# Mutations in a minibinder against an HK97 gp10 family phage protein

The target is an HK97 gp10 family phage protein from Syntrophorhabdus sp. PtaU1.Bin153.

Target sequence: MSRIDFWDVKPLNQEIMRNGMKRLRKAGGVVKSKARSKCPVGTLSRPMYKTGRYAGQYWTARDAGALKKSIRVVEKHGGEAGGYITIRAGQLEIRVYSGTAKVYYAQIVEFYTPYLRPALNASKSRILSIMQNG

Starting binder: MKKLKKIAKEFKKKQPKFIIELLKEKVKKLGRDPTEEDKKQISKEVIEDLLKIYAKHPYPYIGGEEDEQ

Backbone model:
């Protein structure tokens, strides 16, 4: 009788993990793209800061699109700054982040003008299709 | 959320055994000694079966800091 030895389980397990992560990356990309399309982009109107001369804040606010550009798919998320959503499949996970240490206002913007959560919700059927079919 | 992390840990722990069980089941259903082509096909089927199981979890999840532990 054939035994498990000639069917080495380790390469099969590795291929499942690799393929699963490939599907998750694609699903994360769908959410990232949708989130970028929903993300508010700052206007040219000057923000009014009354304390601290802001500073880095007011010239940082001139960086229109910085929040949109910060939206990214992350596989290994130790130490990443920003807000995020997580997509899990079995023991695998991936995150879509928005914001950075410099673009510190990502979660404030999400609270008033959601973009990550609606992107995730709008992508649910596409995510399931990717995870089921590739 | 804690339920989903527990499920993920159980997947990691049990996946090699689950692969073995699927391989045994598919060889049993074959009803003969597998050829090299049979082995390729069965391996492909086991991979897809597990990926479909992954797809049956509630997707997607909105997470926070709870999985940094």
């Amino acid at each position: 009788m054939s035994r498990i030895d000639f069917w080495d389980v380790k390469p099969l397990n590795q291929e499942i993990m690799r393929n699963g992560m490939k599907r998750l990356r694609k699903a994360g990309g769908v959410v990232k793209s949708k989130a970028r399309s929903k993300c508010p982009v700052g206007t040219l109107s000057r923000p009014m800061y009354k304390t601290g001369r802001y500073a880095g804040q007011y010239w940082t606010a001139r960086d229109a699109g910085a929040l949109k550009k910060s939206i990214r798919v992350v596989e290994k998320h130790g130490g990443e700054a920003g807000g995020y959503i997580t997509i899990r499949a079995g023991q695998l996970e991936i995150r879509v982040y928005s914001g950075t240490a410099k673009v510190y206002y990502a979660q404030i913007v999400e609270f008033y003008t959601p973009y990550l959560r609606p992107a995730l919700n709008a992508s649910k059927s596409r995510i399931l299709s990717i995870m089921q079919n590739g | 959320m804690k339920k989903l992390k527990k499920i993920a840990k159980e997947f990691k722990k049990k996946q090699p055994k689950f692969i073995i069980e699927l391989l045994k089941e598919k060889v049993k259903k074959l009803g003969r000694d597998p050829t090299e082509e049979d082995k390729k096909q069965i391996s492909k089927e086991v991979i897809e079966d597990l990926l479909k199981i992954y797809a049956k979890h509630p997707y997607p999840y909105i997470g926070g800091e709870e999985d940094e532990q």

All structures and binding changes here are computational predictions, not measurements.

## Contacts around target Trp7 and Ile16

V27I+Y54W changes binder Val27, which rests on target Trp7, and Tyr54, which packs against target Ile16, Ala89, Gly90 and Leu92. The pair is predicted to weaken binding, so the starting design remains the running best. No reliable pose emerges; either larger side chain may crowd its site.

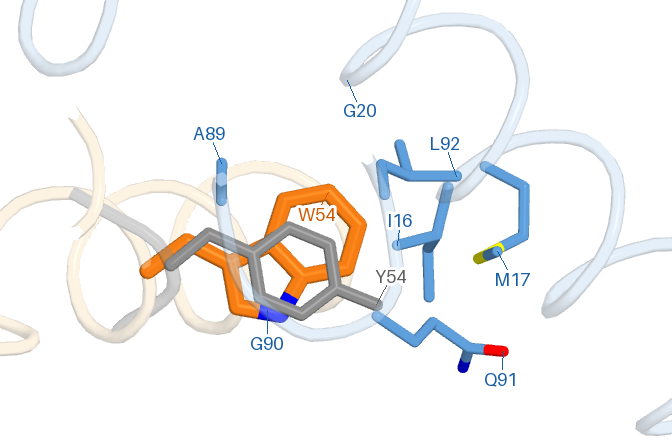
Y54W near target Ile16, Ala89, Gly90 and Leu92, with the old side chain gray, the new one orange and target residues blue. In every panel, a dashed line is a polar contact in that particular model; the text follows the consensus of the predictions, so the two can differ.

L51F+I62Q+E65D replaces Leu51, against target Asn19 and Arg23, Ile62, against target Leu120, and Glu65, against target Tyr84. The predicted advantage goes to the running best. The variant's placement is uncertain, and no single mutation can be blamed.

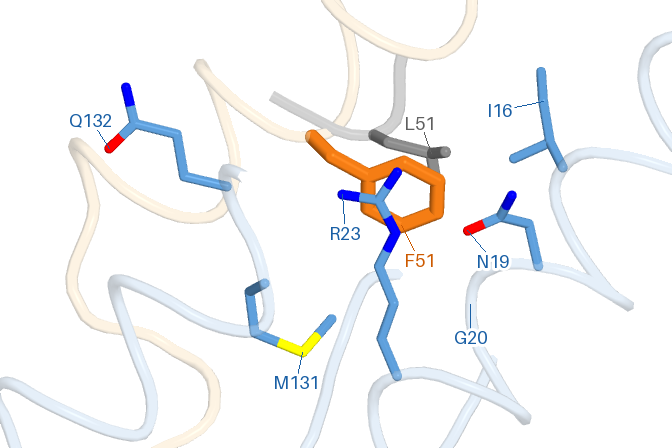
L51F beside target Asn19 and Arg23.

In I19L+P60Q, the original Ile19 sits among target Val9, Leu12, Asn13 and Ile16, while Pro60 has no consistent partner. The variant is expected to bind worse and has no dependable pose. Leucine branches differently from isoleucine and may fit less well, though the loop mutation could also contribute.

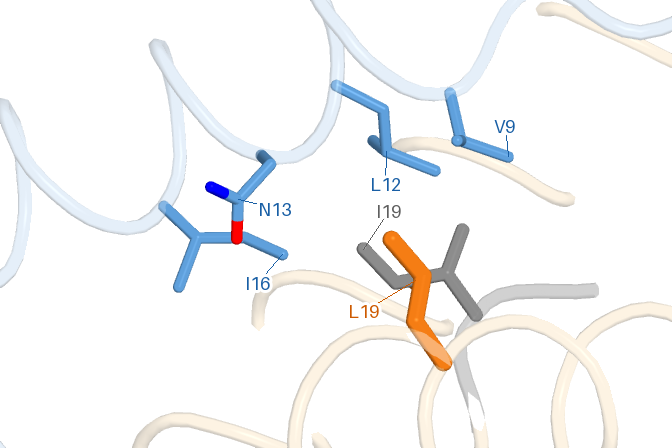
I19L among target Val9, Leu12, Asn13 and Ile16.

S43E replaces a second-helix serine that hydrogen-bonds to target Trp7. The variant outperforms the running best in predicted binding and takes its place. Glu43 keeps the hydrogen bond and adds packing on target Trp7 and Leu12, probably because its longer side chain offers nonpolar surface behind a polar tip. Binder Val46 also reaches target Leu12, while binder Ile20 loses target Val9.

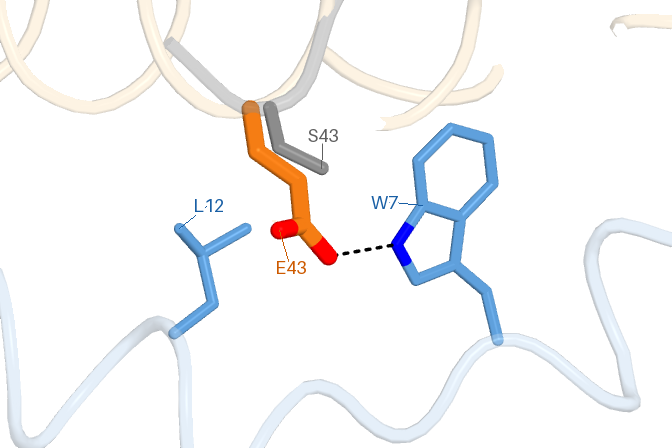
S43E with target Trp7 and Leu12.

## The helices and adjoining loops

D33N+P60G alters Asp33, which touches target Met1 and Ser2, and the unengaged Pro60. The modelled interaction is essentially unaffected, and neither mutation is kept. Asn33 has no steady contact and Gly60 only grazes target Ile87, suggesting that both positions are peripheral.

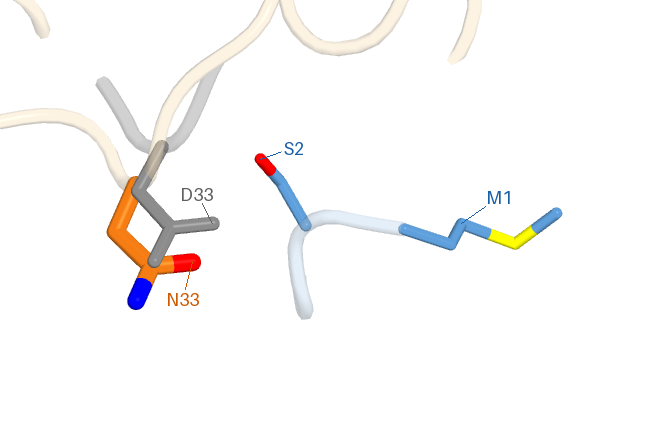
D33N near target Met1 and Ser2.

V46Y+E48G changes Val46, on target Leu12, and Glu48, which forms a salt bridge with target Arg23. Together they make predicted binding far weaker, with no trustworthy pose. Glycine cannot form the bridge and tends to destabilize helices, and tyrosine may be too bulky, but these effects cannot be separated.

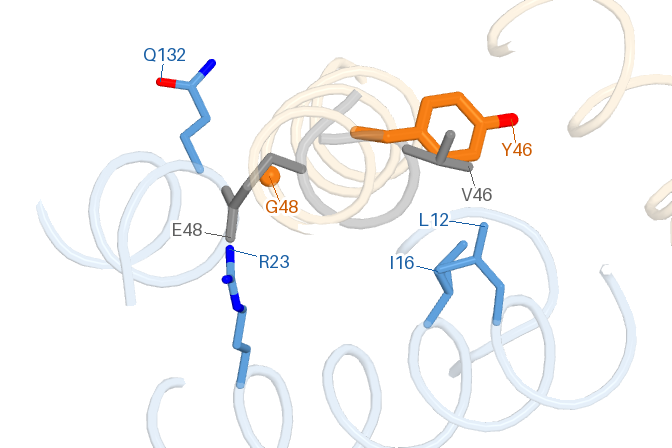
V46Y+E48G with target Leu12, Ile16 and Arg23.

A8L enlarges a first-helix alanine that lightly touches target Gly90 and Gln91. The computed comparison favors the running best. Leu8 only brushes these residues and target Arg88, while binder Tyr54 loses target Leu92. The added bulk may disturb nearby packing without making a firm contact of its own.

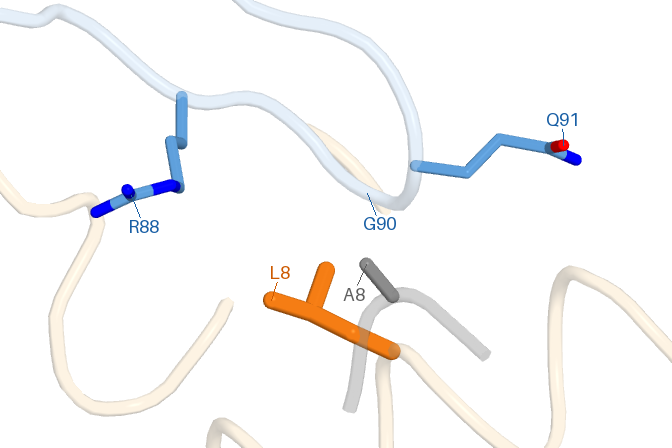
A8L beside target Arg88, Gly90 and Gln91.

L23F+Y59W+G63E replaces Leu23, on target Trp7 and Leu12, Tyr59, which skims target Ala89, and Gly63, which has a backbone hydrogen bond with target Arg117. This variant is predicted to bind far worse and cannot be placed reliably. Crowding by the larger rings and loss of glycine's flexibility are both plausible causes.

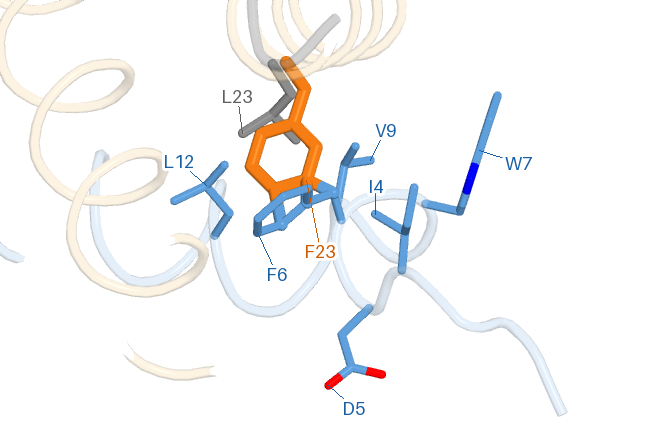
L23F near target Ile4, Trp7, Val9 and Leu12.

## The binder's C-terminal loop

I62L changes a loop residue that, in the running best, lies against target Lys124. Its predicted binding parallels the running best, which stays. Leu62 packs on target Ile127 and pairs its backbone with target Arg88, and binder Gly63 does likewise with target Thr86. These new contacts do not explain the tie.

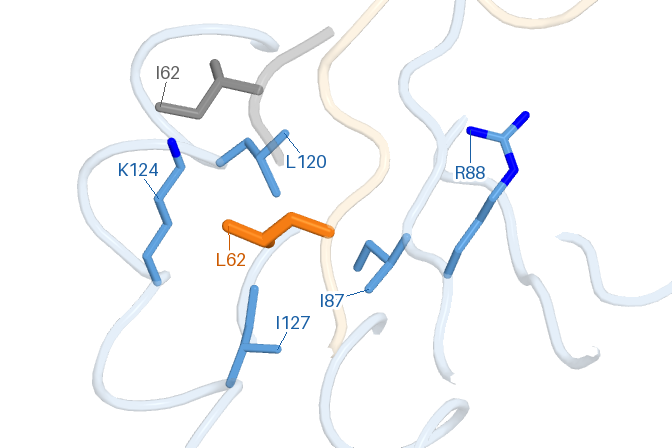
I62L near target Arg88, Lys124 and Ile127, with the old binder laid onto the new pose.

Y59N+Y61F replaces two tyrosines that make only glancing contact, with target Ala89 and Thr86 respectively. The modelled interaction benefits, and this variant becomes the running best. Asn59 and Phe61 form backbone-to-backbone hydrogen bonds with target Arg88 and Thr86 respectively, and Phe61 packs on both. The pair probably helps the loop lie along the target's strand, though neither mutation is tested alone.

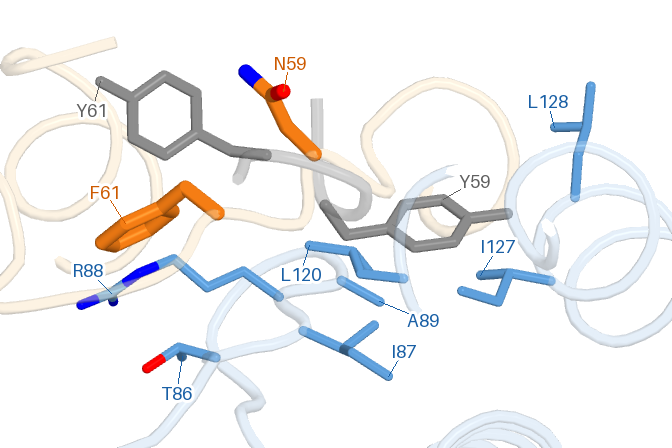
Y59N+Y61F along target Thr86, Ile87, Arg88 and Ala89.

K24E+P58L+I62L changes Lys24, on target Ile4, Pro58, which grazes target Arg88 and Leu128, and Ile62, now against target Ile85 and Arg117. The combination improves predicted binding, and all three mutations are carried forward. Leu58 packs on target Ile127, Leu128 and Met131. Glu24 keeps the Ile4 contact, Leu62 has no steady partner, and binder Lys12 loses target Gln91. The new hydrophobic packing is a plausible source of the gain, but is not isolated here.

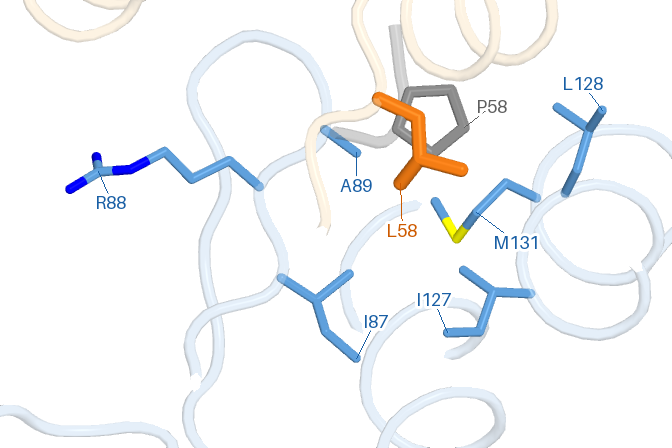
P58L with target Ile127, Leu128 and Met131.

L58E replaces that leucine on target Ile127, Leu128 and Met131. The running best holds a large predicted advantage. Glu58 leaves the patch and just brushes target Gly90. Other contacts rearrange, with binder Gln15 and Tyr54 losing hydrogen bonds to target Gln91. A carboxylate is costly to bury among nonpolar side chains, which likely explains the drop.

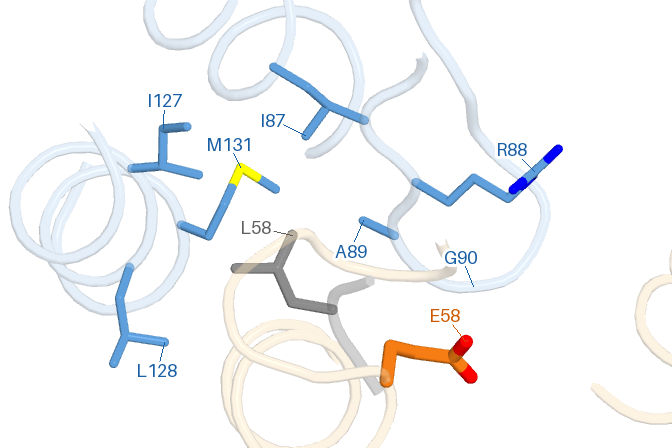
L58E near target Gly90, Ile127, Leu128 and Met131.

## Contacts near target Gly90, Met131 and Trp7

A8E+A55T replaces Ala8, now packed on target Gln91, and Ala55, on target Met131 and Gln132. The variant is expected to bind worse and is not kept. Glu8 makes no steady contact, whereas Thr55 retains its packing and hydrogen-bonds to the backbone of target Met131. Taken with A8L, this hints that position 8 suits a small residue, although threonine may share the cost.

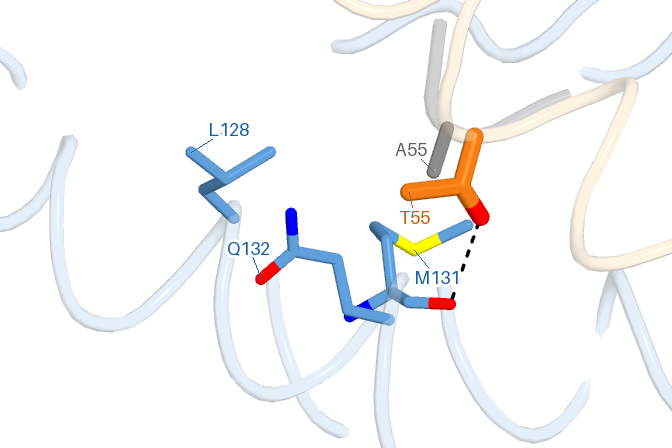
A55T beside target Leu128, Met131 and Gln132.

H57N+F61L changes His57, in light contact with target Arg88, Ala89 and Gly90, and Phe61, which now rests on target Lys124. Computed binding matches the running best, which is retained. Asn57 keeps the same light contacts, Leu61 only skims target Thr86, and binder Ala8 loses target Gln91. The ring at position 61 thus seems dispensable.

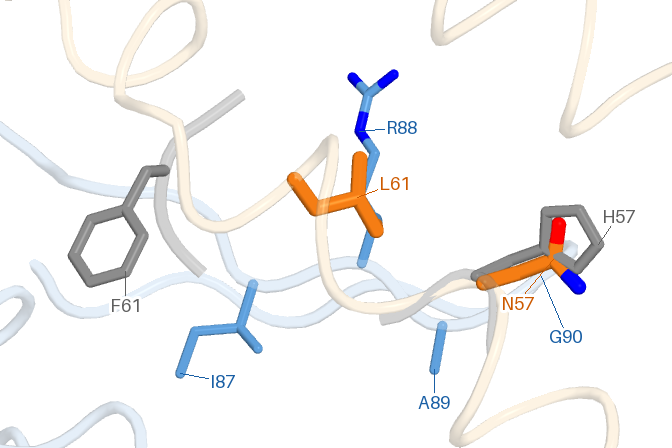
H57N+F61L near target Ile87, Arg88, Ala89 and Gly90, with the old binder laid onto the new pose.

F11D+H57R replaces Phe11, on target Gly90 and Gln91, and the loosely engaged His57. The predicted interaction is about the same, so the running best stands. Asp11 keeps only the Gln91 contact, while Arg57 packs on target Gly90. Both sites may be tolerant, or the changes may offset each other.

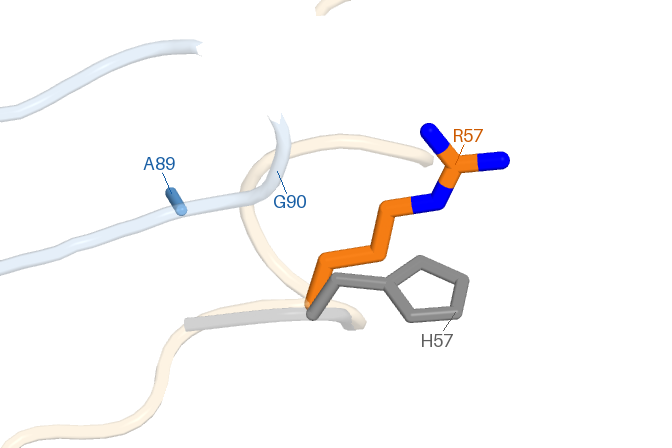
H57R beside target Ala89 and Gly90.

F11L+E43R changes Phe11 again, along with Glu43, which hydrogen-bonds to target Trp7 and packs on it and Leu12. The pair lowers predicted binding and is set aside. Leu11 touches only target Gly90, and Arg43 only target Leu12. Binder Lys39 also loses target Trp7, and binder Glu24 loses target Ile4. Arginine cannot accept a hydrogen bond from the indole as glutamate can, so disruption around Trp7 is the likelier cause.

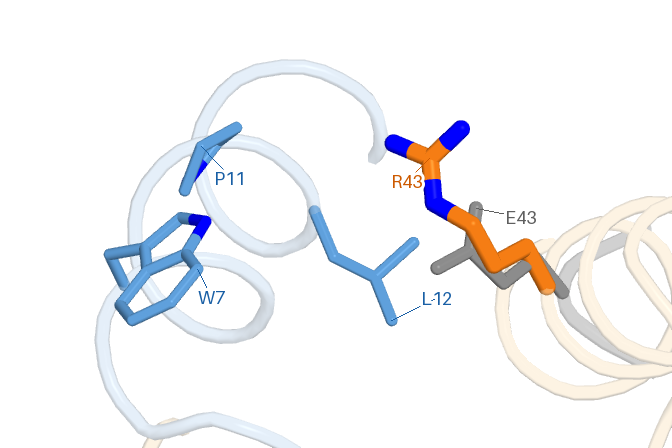
E43R with target Trp7, Pro11 and Leu12.

K39E+E43K+A55P reverses the charges of Lys39 and Glu43, both on target Trp7, and replaces Ala55, on target Met131 and Gln132. The prediction strongly favors the running best, and the variant has no reliable pose. Lysine is likewise no acceptor for Trp7, and proline may distort the second helix, but their individual effects are unknown.

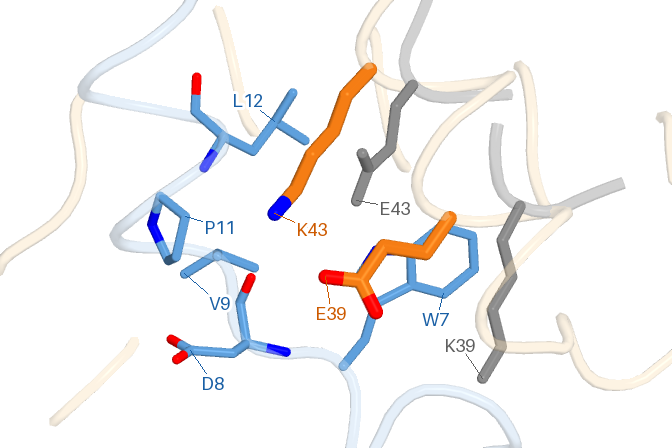
K39E+E43K near target Trp7, Asp8 and Leu12, with the variant laid onto the earlier design's pose.

## The overall interface

The best design is K24E+S43E+P58L+Y59N+Y61F+I62L. It is predicted to bind far better than the starting design, with a confidently modelled interface.

Final binder: MKKLKKIAKEFKKKQPKFIIELLEEKVKKLGRDPTEEDKKQIEKEVIEDLLKIYAKHLNPFLGGEEDEQ

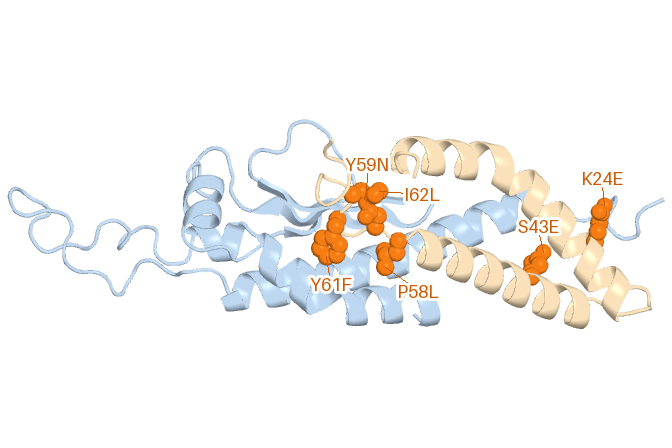
The final complex, with the target pale blue, the binder pale orange and side chains that differ from the start as orange spheres.

The predictions favor a hydrophobic core of binder Ile19, Leu23, Val27, Ile42, Val46, Ile47, Leu50 and Tyr54 over target Ile4, Trp7, Val9, Leu12 and Ile16. Around it, they favor a long hydrogen-bond acceptor at binder position 43 for target Trp7, and a nonpolar residue such as leucine at 58 for target Ile127, Leu128 and Met131. The preferred design also keeps binder Glu48 paired with target Arg23, binder Gln15 bonded to target Asn13 and Gln91, and the backbone of binder Asn59 paired with target Arg88. Binder positions 11, 33, 57 and 60 to 62 appear more forgiving.

The clearest changes to avoid are an acid at binder position 58 and added bulk at 8. The predictions also disfavor larger core residues, positive charge at 43, and glycine or proline in the second helix, although that evidence comes only from combined mutations.